The target is a DUF2622 domain-containing protein from Enterobacterales.

Target sequence: MNMPTYLARVELYNAEPEDYEGLHKYMLSLGFRRTIPHGDGSYNQLPDGTYVSEKGGDIYQIRSQISDYADRLSRYRASVFVCEFSQCAWYLYPAKTR

Starting minibinder: SKAEDKKLEKQGEAIFKKYKGDLKKLAENLAAFMKKNEDKIQVIFAGVLKMFKGDQKAIDKLMIGLIKYLSEDQMEELAIAAHEAARAAQ

Here is the predicted structure of the unmutated complex.
């Protein structure tokens, strides 16, 4: 089965470190992680504010769900970009999650 | 051990049964139990996931309710477990 893969980039304005921690947890609850799997089963760390998910869904609803939470953390409406992708290429450092 | 894991999984099921219908209390009590068993939270959660029987919307709501109790690392462990359970149901 080939489920869509989404990338989300989120930027908060004038947010504190604990707001970013809350954002990360919320994104995880939506199936969005800050790590991307390598072909060998290990995980690599995505750049700040970048998340990926294999959880399916309507891309417009996904963007809206992210904005609903992120906008509450940000002084101005958060910048949220969501795209579906079929290919990616990267050079990233190993994730520290254990 | 397999016996310890089975016991913890059953305790997750029991917590669900006790607090079903109140996701706020379910999240609070589940998190408290997980804090006492931090190296086995995925086992406990597997028991809870079994009780939801694939109700992804309810699972998502529980995950949101856990945000204020769990660390990011713990949330990631649960997210992986939920994803694995969803893939197995396909």
């Amino acid at each position: 089965m080939n489920m869509p893969t989404y990338l989300a980039r989120v930027e908060l304005y004038n947010a504190e470190p604990e707001d970013y921690e809350g954002l990360h947890k919320y994104m995880l609850s939506l199936g969005f992680r800050r790590t991307i799997p390598h072909g060998d089963g290990s995980y690599n760390q995505l750049p700040d504010g970048t998340y990926v998910s294999e959880k399916g869904g309507d891309i417009y609803q996904i963007r809206s769900q992210i904005s609903d939470y992120a906008d509450r953390l940000s002084r101005y409406r958060a910048s949220v970009f969501v795209c579906e992708f079929s290919q990616c290429a990267w050079y990233l450092y190993p994730a520290k999650t254990r | 051990s397999k016996a310890e894991d089975k016991k913890l999984e059953k305790q997750g099921e029991a917590i669900f049964k006790k607090y079903k219908g109140d996701l706020k209390k379910l999240a609070e009590n589940l998190a408290a139990f997980m804090k006492k068993n931090e190296d086995k939270i995925q086992v406990i959660f597997a028991g809870v996931l079994k009780m939801f029987k694939g109700d992804q919307k309810a699972i998502d709501k529980l995950m949101i309710g856990l945000i204020k109790y769990l660390s990011e690392d713990q949330m990631e462990e649960l997210a992986i477990a939920a994803h694995e359970a969803a893939r197995a149901a396909q």

All structures and outcomes here are a structural model's predictions, plausible but untested.

Are the binder replacements I64L and E72D together affinity-enhancing, affinity-reducing or neutral?

Prediction: Affinity-reducing. Neither this design nor the starting one settles into a reliable pose, so contacts cannot explain the decline. The starting design stays.

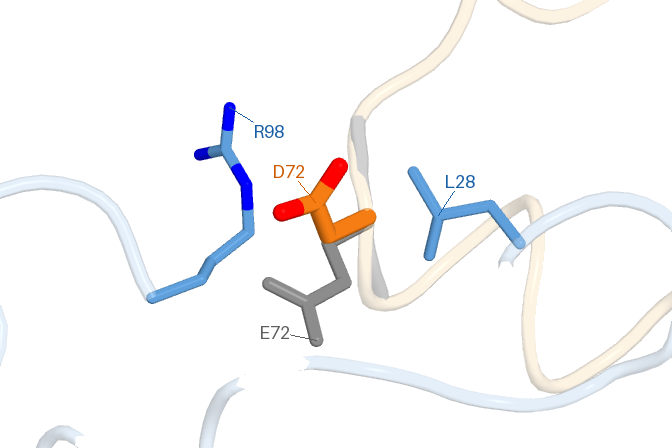
E72D near target L28 and R98, with the old binder overlaid on the new pose, the old side chain gray, the new one orange and target residues blue. These views use one predicted model apiece and draw its polar contacts as dashes; the discussion ignores those that don't recur across predictions.

Do N29E in the binder's helix 2 and H83N in helix 5 enhance binding?

Prediction: No, it is essentially unaltered. The binder's placement remains uncertain, and neither replacement is kept.

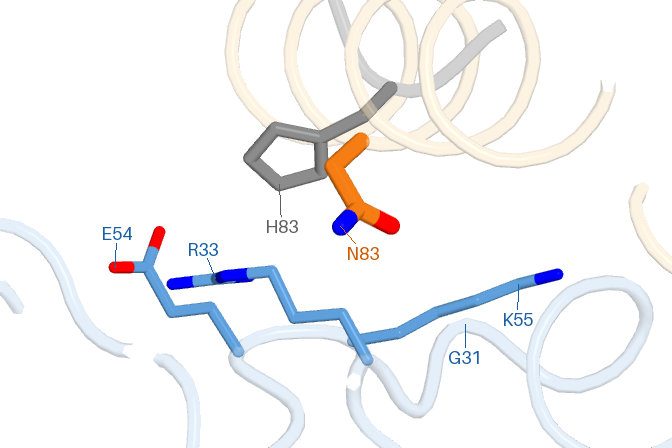
H83N with target G31, R33, E54 and K55.

What happens to binding when D60E is introduced in helix 4?

Prediction: Binding increases greatly. A well-defined pose appears, with binder E60 resting against target L30 and hydrogen bonding to target Q65. Glutamate keeps aspartate's charge but is one carbon longer, which probably lets it reach both partners. This becomes the best design so far.

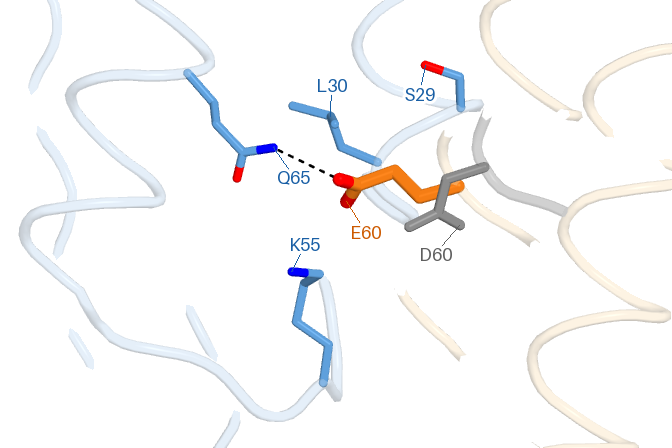
D60E with target S29, L30, K55 and Q65.

True or false: compared with the best design so far, I67E, I80Y and H83Y together change binding very little.

Prediction: False; binding deteriorates sharply. Binder position 67 keeps its contacts with target K25 but loses Y26. Position 80 trades target R33 for R98, while Y83 still hydrogen bonds to target E54. Putting a charge where isoleucine met an aromatic ring may be costly, though the three effects cannot be separated.

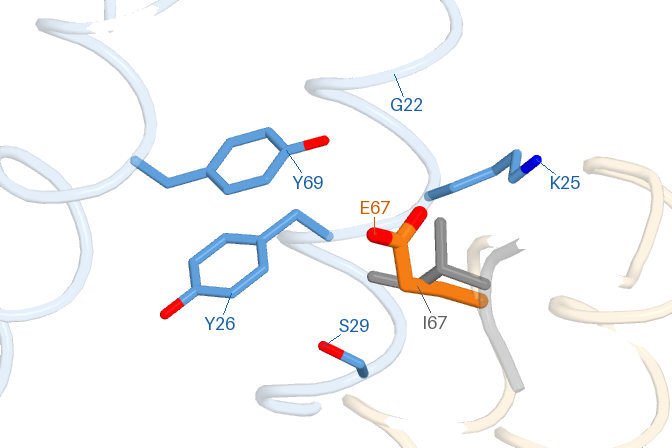
I67E with target G22, K25, Y26, S29 and Y69.

Is binding worse or better with E72D and R87S, both in helix 5?

Prediction: Much worse. Binder E72 lay against target H24 and formed a salt bridge with R34, while binder R87 paired with target E54. Shortening one and removing the other's charge plausibly undermines both bridges, and no reliable pose remains.

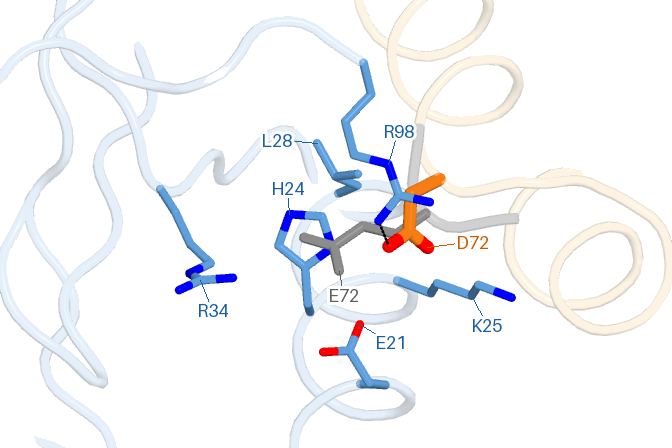
E72D with target E21, H24, K25, L28, R34 and R98.

How would you classify E72D with A79W: affinity-enhancing, affinity-reducing or neutral?

Prediction: Strongly affinity-reducing. Binder D72 leaves target H24 and R34 for K25 and L28. Where A79 only grazed target L28, tryptophan hydrogen bonds to its backbone and meets G31. The binder shifts, and its E60 loses target L30 and Q65, so the new contacts apparently fail to repay the old ones.

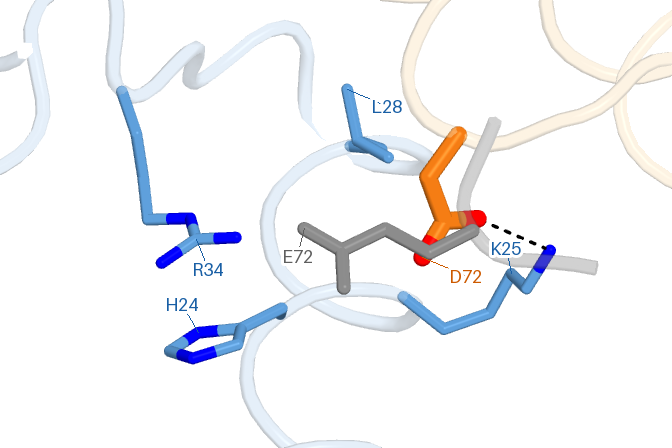
E72D with target H24, K25, L28 and R34.

Is binding enhanced by M75L and I80G in helix 5?

Prediction: No, diminished. Binder M75 spanned target K25, L28 and S29, whereas the shorter, branched leucine reaches only K25. Glycine gives up the contact between binder I80 and target R33, and may also loosen the helix. Either loss could contribute.

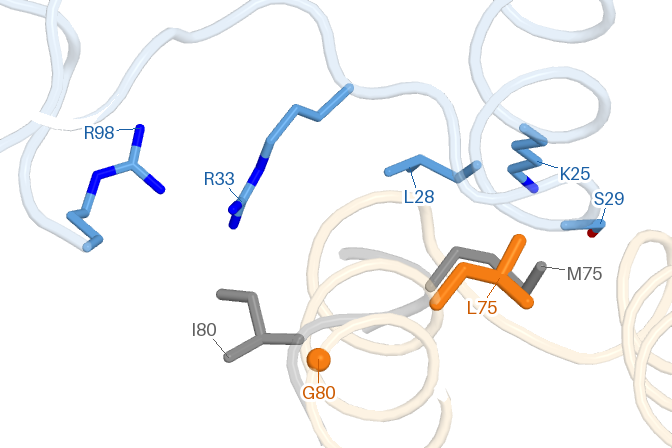
M75L and I80G with target K25, L28, S29, R33 and R98.

Suppose A79M and A86R are introduced: what happens to binding?

Prediction: Binding decreases. Binder M79 covers target L28, G31 and R33, more than alanine did, but binder M75 loses target S29. R86 finds no lasting partner, where alanine brushed target M3. Added bulk seems not to pay in this pairing.

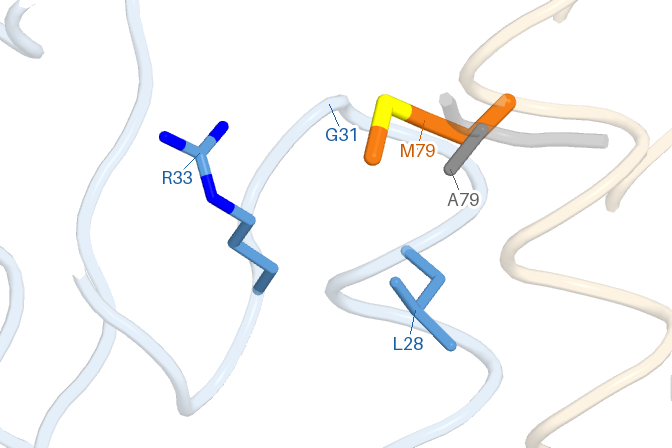
A79M with target L28, G31 and R33.

True or false: E72H alone makes very little difference to binding.

Prediction: False; binding deteriorates. Histidine leans on target L28, abandoning glutamate's contact with H24 and salt bridge to R34. Binder M75 also loses target L28. This single replacement suggests that a long, negative side chain suits position 72.

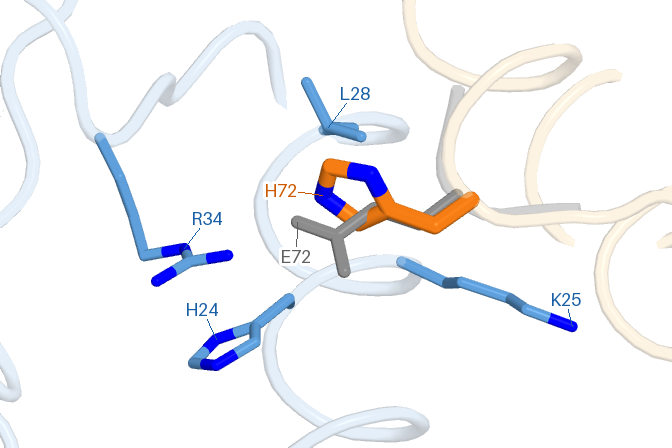
E72H with target H24, K25, L28 and R34.

Does D73A in helix 5 make binding worse or better?

Prediction: Neither; it is about the same. Binder position 73 has no persistent target contact with either side chain, which probably explains its tolerance. D73 stays.

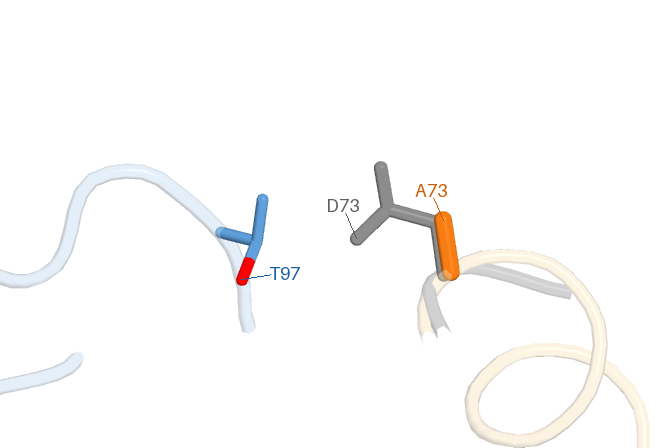
D73A with target T97.

Is H83N on its own affinity-enhancing, affinity-reducing or neutral?

Prediction: Affinity-reducing. Like histidine, binder N83 hydrogen bonds to target E54, and it also nestles against it. Binder M75 loses target S29, but the local contacts do not explain the decline.

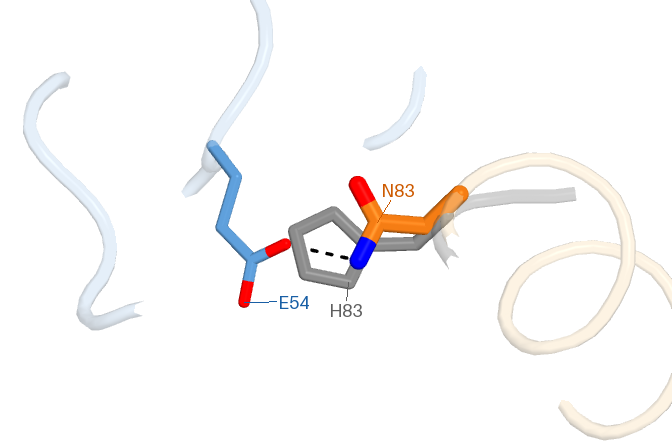
H83N with target E54.

Does E60N enhance binding?

Prediction: No, it is greatly diminished. Asparagine only skims target S29 and L30 and loses the hydrogen bond to Q65, while binder M75 lets go of target L28 and S29. Since similarly short aspartate also fared poorly, reach probably matters at position 60, and charge alone is not enough.

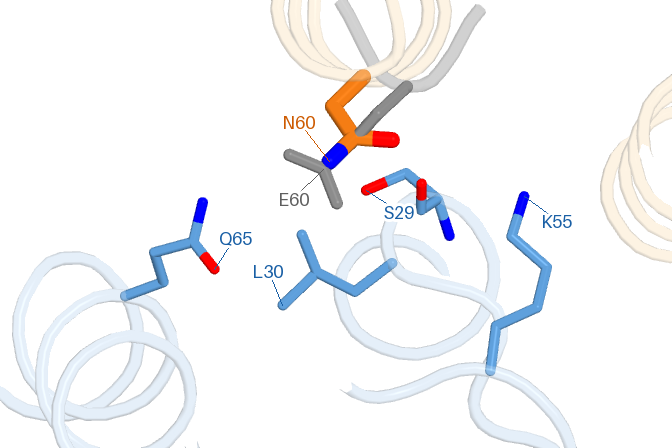
E60N with target S29, L30, K55 and Q65.

What happens to binding if M63G, E72L and E76D are introduced together?

Prediction: Binding decreases sharply, and the pose becomes uncertain. Binder M63 had touched target S29, E72 had paired with target R34, and E76 had met target L28 and paired with R33. Removing one side chain, neutralizing another and shortening the third probably disturbs too much at once.

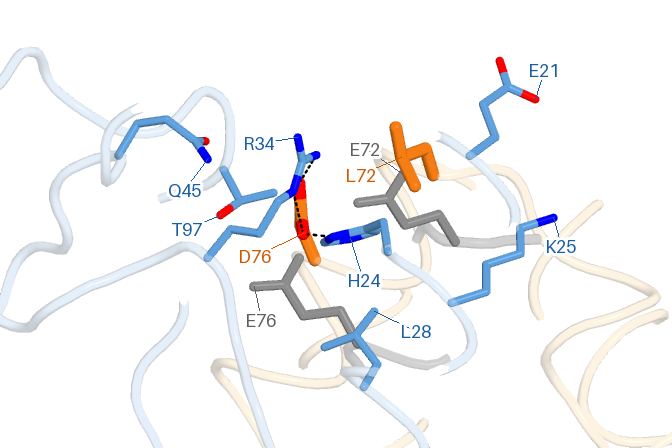
E72L and E76D with target E21, H24, K25, L28, R34, Q45 and T97.

True or false: I64T, E76S and H83Q together change binding very little.

Prediction: False; binding improves. Binder T64 keeps isoleucine's contact with target Y26, and its hydroxyl allows a hydrogen bond to S29. S76 stays against target L28 but exchanges the R33 salt bridge for a hydrogen bond to the R98 backbone. Q83 rests on target E54 without histidine's hydrogen bond. Elsewhere, binder E60 switches from target Q65 to a salt bridge with K55. No single replacement can take the credit, and all three enter the best design so far.

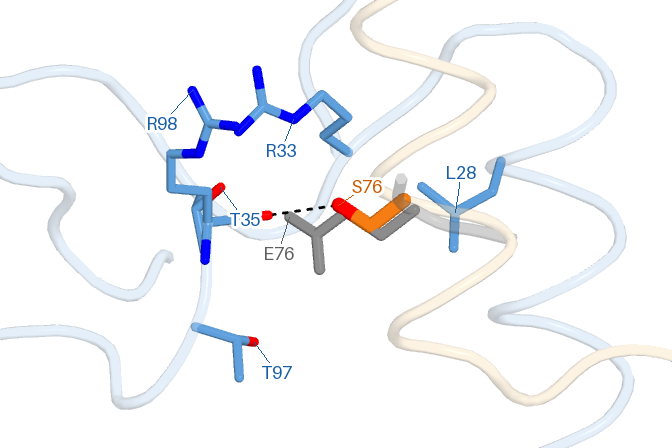
E76S with target L28, R33, T35, T97 and R98.

Is binding worse or better with the reversal S76E?

Prediction: Neither; it is essentially unchanged. Binder E76 regains the salt bridge to target R33 and gives up the hydrogen bond to the R98 backbone, apparently an even trade. S76 stays.

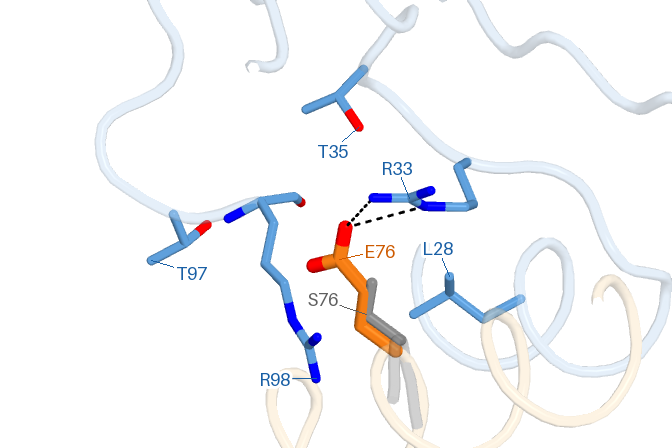
S76E with target L28, R33, T35, T97 and R98.

Classify M63S combined with S76E as affinity-enhancing, affinity-reducing or neutral.

Prediction: Affinity-enhancing. Binder S63 touches target S29 as methionine did, and E76 pairs with target R33 while leaving L28 and R98. Binder I67 gains target S29, and binder E72 gains target K25. Because S76E alone was neutral, M63S appears to make the difference, perhaps because a small side chain lets helix 4 sit more snugly. Both are carried forward.

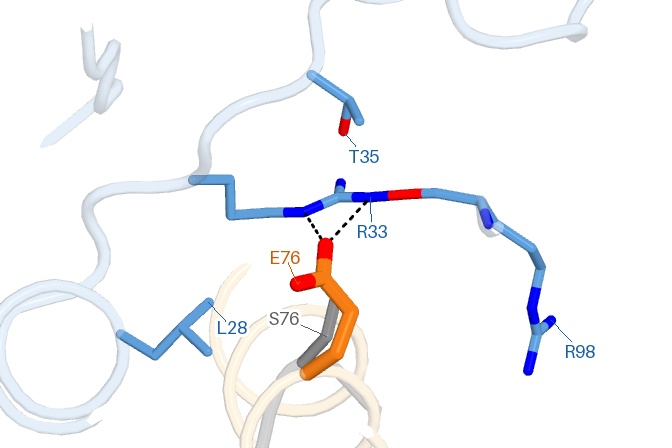
S76E with target L28, R33, T35 and R98.

Is binding enhanced by Q83N?

Prediction: No, it is greatly diminished. Binder Q83 only brushed target E54 in the best design so far, and asparagine makes faint contacts with G31, R33, S53 and E54. Binder Q56, E72 and M75 lose target G56, H24 and K25, respectively. The shorter side chain may alter how the binder sits, though its own contacts hardly explain so large a drop.

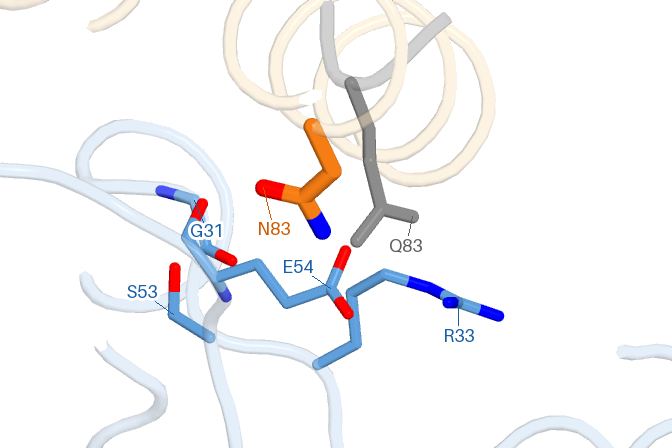
Q83N with target G31, R33, S53 and E54.

What becomes of binding when E76F, I80P and R87L are introduced?

Prediction: Binding decreases sharply, with no dependable pose left. The binder loses the charges that paired E76 with target R33 and R87 with target E54. Proline replaces an isoleucine that lay against target R33 and R98, and may also kink helix 5. Any of these could contribute.

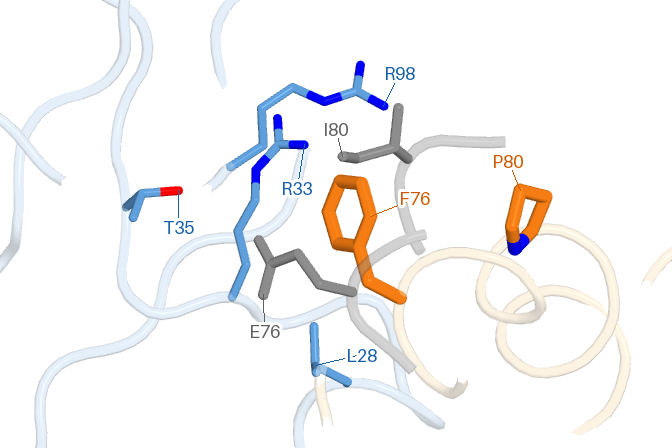
E76F and I80P with target L28, R33, T35 and R98.

The best design overall carries D60E, M63S, I64T and H83Q, with position 76 back to glutamate. It has a confidently modelled interface and is predicted to bind far better than the start.

Final sequence: SKAEDKKLEKQGEAIFKKYKGDLKKLAENLAAFMKKNEDKIQVIFAGVLKMFKGDQKAIEKLSTGLIKYLSEDQMEELAIAAQEAARAAQ

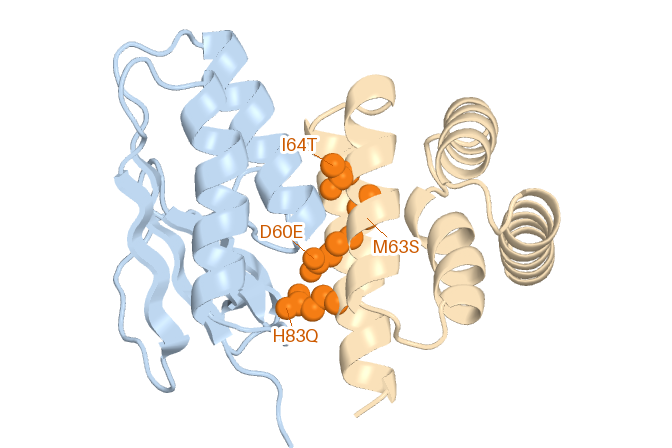
The final complex, with the target pale blue, the binder pale orange and side chains that differ from the start as orange spheres.

The predictions favor a binder that lays helices 4 and 5 across the target's stretch from H24 to L30, with complementary charges around it. The clearest preference is for glutamate at position 60, long enough to reach target L30 and K55. Small, polar S63 and T64 suit target S29, while nonpolar I67 and M75 cover target K25, Y26, L28 and S29 between them. Binder Q56 hydrogen bonds to the backbone of target G56, and I67 and L70 make backbone hydrogen bonds with target K25.

Along helix 5, the predictions favor E72 opposite target R34 and R87 opposite target E54, with small A79 and nonpolar I80 against target R33. Position 76 accepts glutamate or serine, and position 83 does better with glutamine or histidine than with asparagine. They argue against shortening position 60 or replacing E72. Bulk at 79 and glycine or proline in these helices also look unfavorable, although those appeared only alongside other replacements.